User: What surface of the target does this binder cover?

Expert: The target is a DUF433 domain-containing protein from Planctomycetia. The 75-residue minibinder lays three helices across a patch of basic and aromatic residues and along the target's C-terminal region, where alanines and other nonpolar residues lie among arginines. All structures and binding effects discussed here are computed predictions, not measurements.

User: The target sequence is: MSTIVKYPHLSIDADGTARIDGTRYKVIHLAGEHYHYGWSAEEILRQHPDLRPEQVYAALTYFYDHHESMVGAMSEAADVARREAAKQPISRADLMKRRMNREP

The starting binder is: SEELQRMLIEVAEVLKEQTEDEDIIVDLEHVQRALAHAVKEIGKMSAKDVQSVVDEQTNKLLVNAGKVSKEIASQ

Backbone model:
Amino acid sequence: MSTIVKYPHLSIDADGTARIDGTRYKVIHLAGEHYHYGWSAEEILRQHPDLRPEQVYAALTYFYDHHESMVGAMSEAADVARREAAKQPISRADLMKRRMNREP
Amino acid sequence: SEELQRMLIEVAEVLKEQTEDEDIIVDLEHVQRALAHAVKEIGKMSAKDVQSVVDEQTNKLLVNAGKVSKEIASQ
């Protein structure tokens, strides 16, 4: 009998997005903190005090099981954001106006 | 310098207050964490690396600002 692959503490959306179950955290965001910042699970726990150790280790397990695809997805997301941002009719200065509008 | 990163974190907070879309909120929280990390590491990262983080997060803010604007306009 084959074991059905399932990640405890994670939920996988129909579009393939992995999240920490019961939270709004995306696995790719925590994986990016690990991959780009060099944060261990312990540092991630310090930076996200609302997470439990089993949740963080599940996210890192998922990341390493899907390492190449997740690193590729990080790069693709950055490239998509750059292209979509270039199409927006607003600039960084316009973004800063939104901060000011809230103030007055 | 770190003033820009702090201002962009504030922009993200305003955008989070203007939407009920959880995917937008999650993405904006990720942007805030990345910018906060760049602020903490400004003396340890090269200026080029800091600028790269700022540019990437600015791109994500612009995209999400557009999404929030469309959400508001459709109401």
């Amino acid at each position: 009998m084959s074991t059905i692959v399932k990640y405890p503490h994670l939920s996988i959306d129909a579009d393939g997005t992995a999240r920490i179950d019961g939270t709004r955290y995306k696995v790719i965001h925590l994986a990016g903190e690990h991959y780009h910042y060099g944060w261990s699970a312990e540092e991630i726990l310090r930076q996200h005090p609302d997470l439990r150790p089993e949740q963080v280790y599940a996210a890192l397990t998922y990341f390493y099981d899907h390492h190449e695809s997740m690193v590729g997805a990080m790069s693709e997301a950055a490239d998509v954001a750059r292209r979509e941002a270039a199409k927006q009719p607003i600039s960084r200065a316009d973004l800063m106006k939104r901060r000011m509008n809230r103030e007055p | 310098s770190e003033e820009l990163q702090r201002m962009l974190i504030e922009v993200a907070e305003v955008l989070k207050e203007q939407t009920e879309d959880e995917d937008i909120i999650v993405d904006l929280e990720h942007v805030q964490r990345a910018l906060a990390h760049a602020v903490k590491e400004i003396g340890k990262m090269s200026a080029k690396d800091v600028q790269s983080v700022v540019d990437e997060q600015t791109n994500k803010l612009l995209v999400n600002a557009g999404k929030v604007s469309k959400e508001i306009a459709s109401q």

Each mutant is compared with the parent sequence, meaning the best design so far. Binder Ile25 in helix 2 grazes target Arg24, and Asn59 in helix 3 rests against target Ala81, Arg82 and Ala85. How do Ile25 to Thr and Asn59 to Arg affect recognition?

Expert: Predicted recognition suffers greatly, and no reliable bound arrangement emerges. Arginine may be too long for that site, or repelled by target Arg82, but either substitution could be responsible.

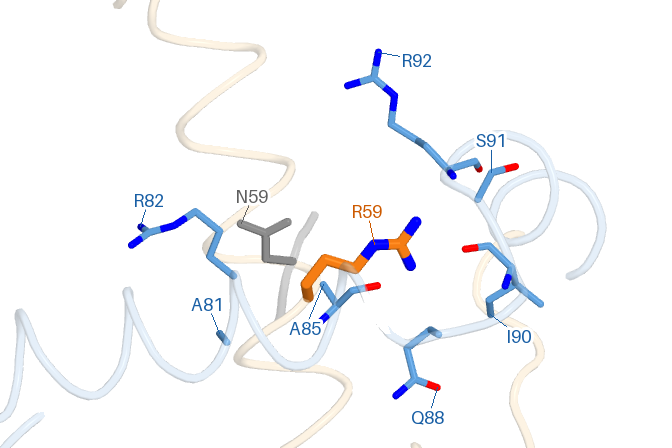
Asn59 to Arg, overlaid on the parent's pose near target Ala81, Arg82 and Ala85, with the old side chain gray, the new one orange and target residues blue. Dashes in these pictures mark polar contacts in a single prediction; only those that persist from model to model count as bonds in the text.

User: In binder helix 2, His30 lies against target His29, and Ala34 brushes target Tyr37. Do His30 to Ala and Ala34 to Ser damage the interface?

Expert: Yes, binding is predicted to suffer. Ala30 still meets target His29, Ser34 hydrogen-bonds to target Tyr37, and salt bridges appear elsewhere. Losing the histidine ring may outweigh those gains, though its effect is not isolated.

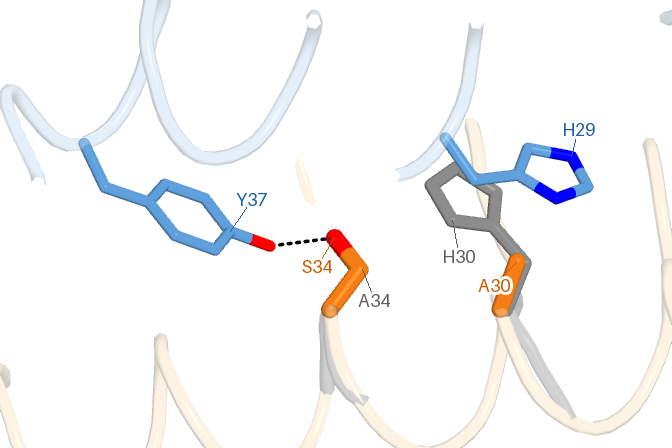
His30 to Ala and Ala34 to Ser, with target His29 and Tyr37.

User: Binder Glu22 in helix 2 skims target Arg24, and Glu56 in helix 3 contacts target Ala78. How would Glu22 to Ala and Glu56 to Tyr change the interaction?

Expert: They are expected to weaken it. Tyr56 reaches target Ala78 and Ala81, but Ala22 makes no lasting contact, and binder Asp23 and Asp27 lose their salt bridges to target Arg19 and Lys26. A looser hold on that basic patch may be the cause.

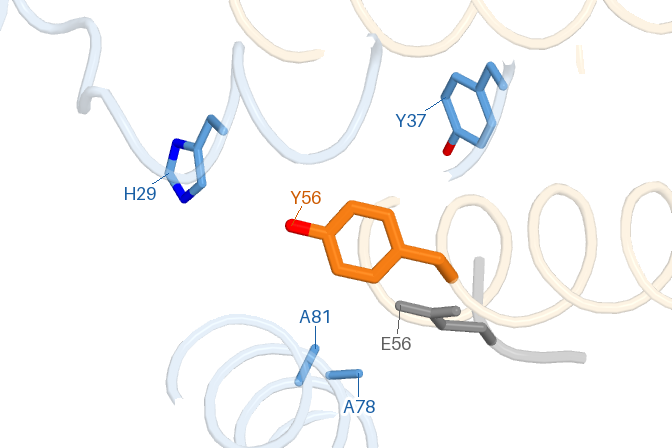
Glu56 to Tyr, with target Ala78 and Ala81.

User: Binder His37 in helix 2 sits against target Tyr37 and Trp39. Should His37 to Val be considered a gain-of-binding mutant?

Expert: No, it loses predicted binding. Valine touches both aromatic residues too, but a small branched side chain probably covers them less well than a flat ring does.

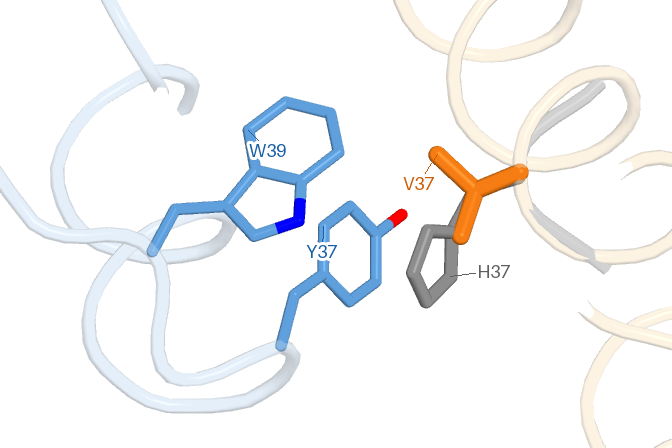
His37 to Val, with target Tyr37 and Trp39.

User: I'm planning to introduce Gln5 to Leu in binder helix 1, where glutamine has no stable target contact. What happens to binding?

Expert: Predicted binding stays put. Leucine also stays off the target, which presumably explains the indifference. The substitution is not kept.

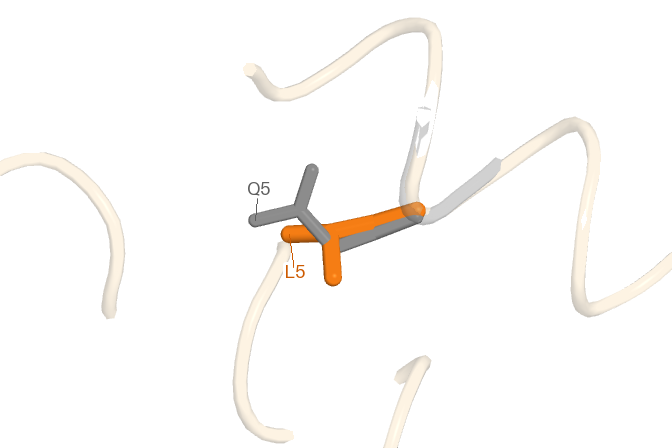
Gln5 to Leu, with no target residue near enough to draw.

User: Binder Val11 in helix 1 contacts target Leu95 and Met96, Val26 in helix 2 meets target Arg24 and Lys26, and His30 meets target His29. Do Val11 to Ile, Val26 to Gln and His30 to Ala improve binding?

Expert: No, they make predicted binding much worse. Ile11 and Ala30 keep their partners, and Gln26 adds hydrogen bonds to the target's His29 and Arg24 backbone. Burying a longer polar side chain may cost more than those bonds repay, and removing binder His30 is again a suspect.

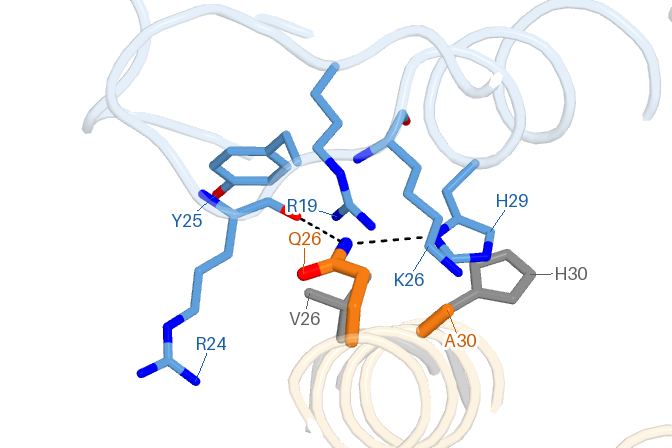
Val26 to Gln and His30 to Ala, with target Arg24, Lys26 and His29.

User: Binder Glu17 in helix 1 pairs with target Arg102, while binder His37 and Asn59 cover the aromatic and alanine-rich patches. What do Glu17 to Trp, His37 to Ile and Asn59 to Glu do to recognition?

Expert: Computed recognition suffers severely, leaving no dependable pose. Removing a salt bridge while altering both patches may unsettle all three helices.

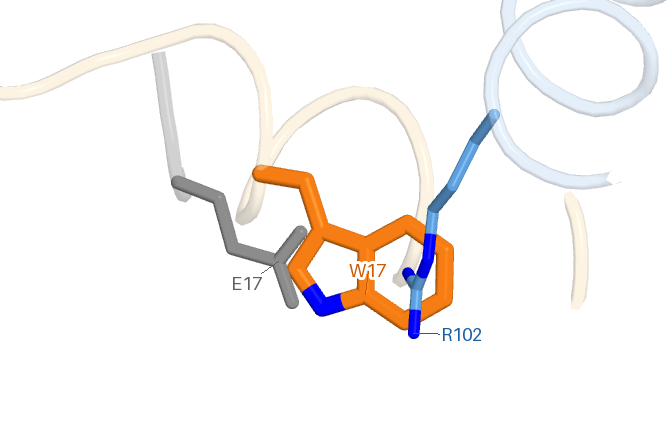
Glu17 to Trp, overlaid on the parent's pose beside target Arg102.

User: Binder Glu29 in helix 2 forms a salt bridge with target Arg24. Does Glu29 to Lys damage the interface?

Expert: No, binding is predicted to hold. Lys29 leaves the target and some other contacts lapse, but binder Asp23 picks up target Arg24, perhaps compensating. The parent sequence is still the starting design.

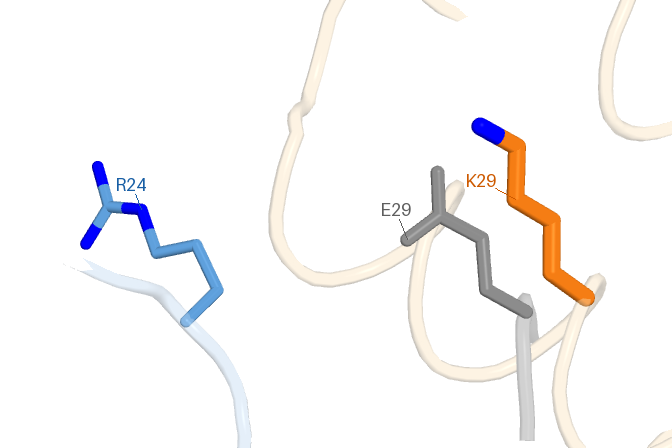
Glu29 to Lys, with target Arg24.

User: Binder Met7 in helix 1 lies against target Met96 and Arg99. How would Met7 to Glu change the interaction?

Expert: It is predicted to strengthen it, and this mutant becomes the parent sequence. Glu7 keeps both contacts and adds a salt bridge to target Arg99, while binder Arg33 gains one to target Glu33. Glutamate probably suits the site because its carbon stem packs while its tip complements the arginine.

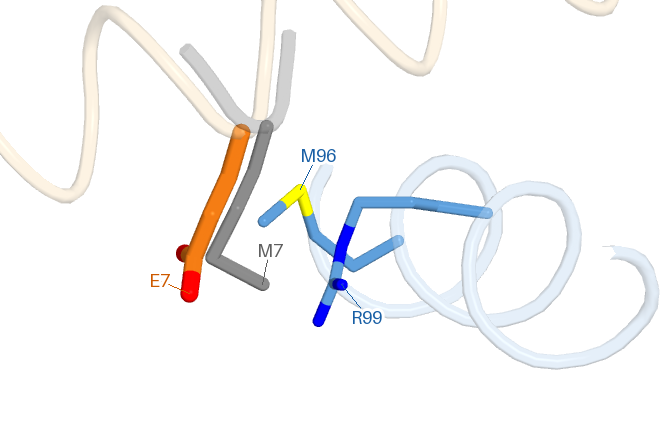
Met7 to Glu, with target Met96 and Arg99.

User: Binder Glu22 now forms a salt bridge with target Arg24, Ala34 grazes target Tyr37, and Glu56 meets target Ala78. Do Glu22 to Tyr, Ala34 to Trp and Glu56 to Val make a gain-of-binding mutant?

Expert: No, the predicted loss is large. Trp34 contacts target His36 and Tyr37, and Val56 retains target Ala78. Tyr22 touches target Arg24 without pairing charges, and binder Arg33 loses its bridge to target Glu33. Those losses, or tryptophan's bulk, may be responsible.

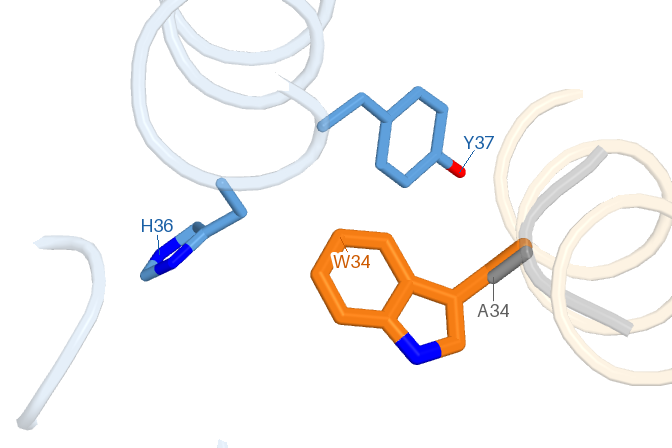
Ala34 to Trp, with target His36 and Tyr37.

User: Binder Glu10 in helix 1 pairs with target Arg99, and Gly66 in helix 3 just reaches target Gln88. If I introduce Glu10 to Phe and Gly66 to Thr, what happens?

Expert: Predicted binding decreases sharply. Thr66 hydrogen-bonds to target Gln88, and Phe10 leans on target Arg99 without the salt bridge. The missing charge is a plausible cause, although threonine could also shift helix 3.

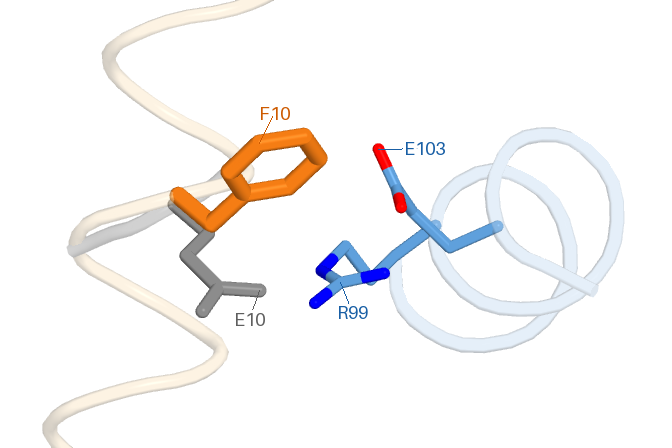
Glu10 to Phe, with target Arg99 and Glu103.

User: In binder helix 3, Leu61 lightly touches target Leu95, and Ala65 skims target Ile90, Leu95 and Arg98. Do Leu61 to Tyr and Ala65 to Lys improve binding?

Expert: No, modelled binding is far worse. Tyr61 has no steady partner, Lys65 only brushes target Ser91, and binder Glu7 loses its hold on target Arg99. Larger side chains, one positively charged, may fit poorly beside this basic target helix.

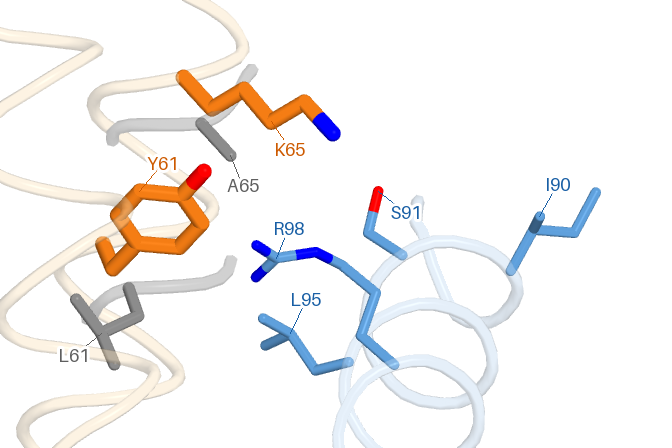
Leu61 to Tyr and Ala65 to Lys, with target Ile90, Ser91, Leu95 and Arg98.

User: In binder helix 1, Leu4 grazes target Arg92 and Met96, Leu8 rests on target Arg92, and Glu17 pairs with target Arg102. How do Leu4 to Phe, Leu8 to Glu and Glu17 to Arg affect recognition?

Expert: Predicted recognition suffers. Phe4 settles against target Arg92, Glu8 makes only glancing contact, and Arg17 sits near target Arg102. Turning attraction into repulsion probably contributes, as may the loss of Leu8's packing.

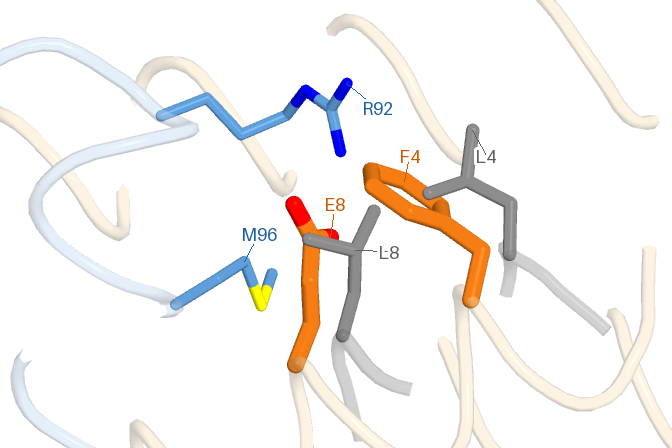
Leu4 to Phe and Leu8 to Glu, with target Arg92 and Met96.

User: Binder Val26 contacts target Arg24, and Val63 in helix 3 covers target Ala81, Glu84 and Ala85. Do Val26 to Ala and Val63 to Tyr damage the interface?

Expert: No, they are predicted to benefit binding, and both join the parent sequence. Ala26 retains target Arg24, Tyr63 spans target Val80, Ala81 and Glu84, and binder Asp23 gains a bridge to target Lys26. The ring may cover the target helix better, and alanine may ease the fit against the basic loop, but their contributions cannot be separated.

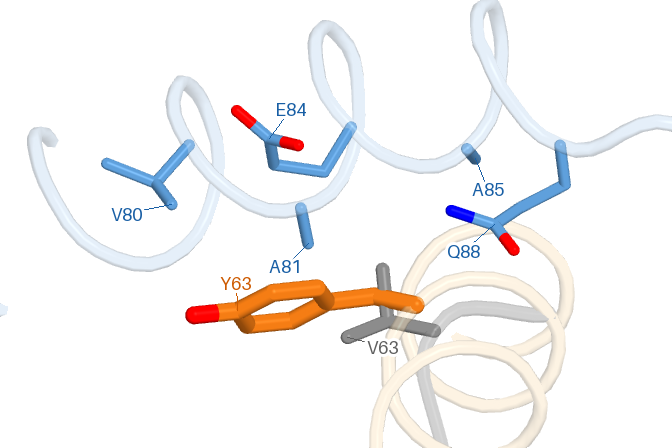
Val63 to Tyr, with target Val80, Ala81, Glu84 and Ala85.

User: Binder Leu4 still only brushes target Arg92 and Met96. How would Leu4 to Gln change the interaction?

Expert: It is expected to weaken it, so leucine stays. Gln4 grazes only target Arg92, and binder Thr58 loses contact with that arginine. Even a peripheral nonpolar residue may support nearby packing.

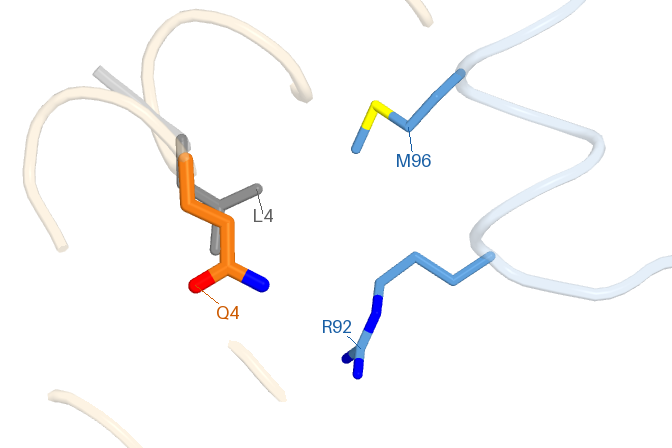
Leu4 to Gln, with target Arg92 and Met96.

User: In binder helix 3, Gln51 and Val68 lack stable target contacts, and Lys60 skims target Ala81. Do Gln51 to Glu, Lys60 to Ile and Val68 to Ile improve binding?

Expert: Yes, predicted binding improves, and all three are kept. Their contacts are unchanged and do not explain the gain, though binder Ala26 now reaches target Lys26. A more negative binder may suit this basic surface.

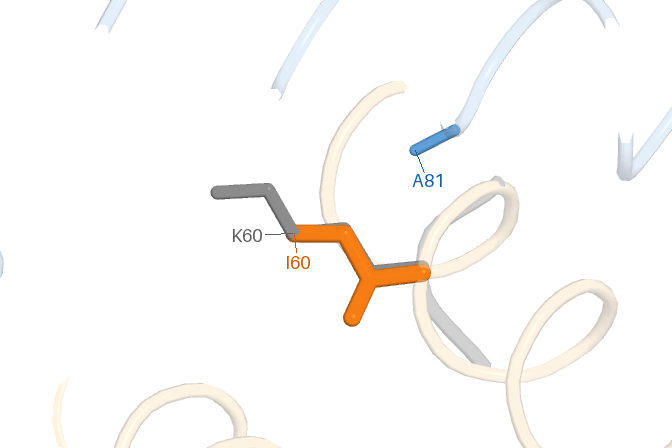
Lys60 to Ile, with target Ala81.

User: Which design is best overall?

Expert: It combines Met7 to Glu, Val26 to Ala, Gln51 to Glu, Lys60 to Ile, Val63 to Tyr and Val68 to Ile. Its predicted binding is far better than the starting design's, with a confidently modelled interface.

Its sequence is: SEELQRELIEVAEVLKEQTEDEDIIADLEHVQRALAHAVKEIGKMSAKDVESVVDEQTNILLYNAGKISKEIASQ

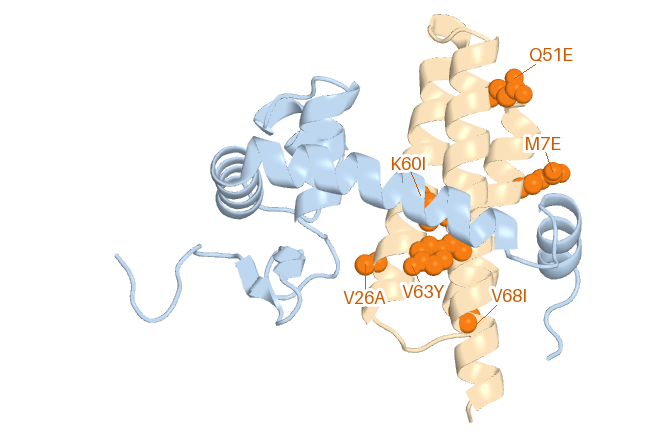
The whole final complex, with the target pale blue, the binder pale orange and the substituted side chains as orange spheres.

User: What does this target want from a binder?

Expert: The predictions favor acidic side chains facing its basic ones. Binder Glu7 and Glu10 pair with target Arg99, Glu17 with target Arg102, and Asp55 with target Arg92. Binder Glu22, Asp23, Asp27 and Glu29 engage the patch of target Arg19, Arg24 and Lys26, although Glu29 appears dispensable.

For packing, they favor nonpolar binder residues at Leu4, Leu8, Val11 and Leu62 around target Arg92, Leu95 and Met96, and histidine over valine at binder position 37. Binder His30 and Asn59 look worth retaining, and small Ala26 with aromatic Tyr63 is preferred, though that evidence comes from combined substitutions.

They disfavor glutamine at binder position 4, and combinations that remove the acids at 10, 17 or 22 or add bulk at 34, 61, 65 or 66. An added hydrogen bond does not guarantee better predicted binding. The clearest gain comes from adding a complementary charge while preserving existing packing.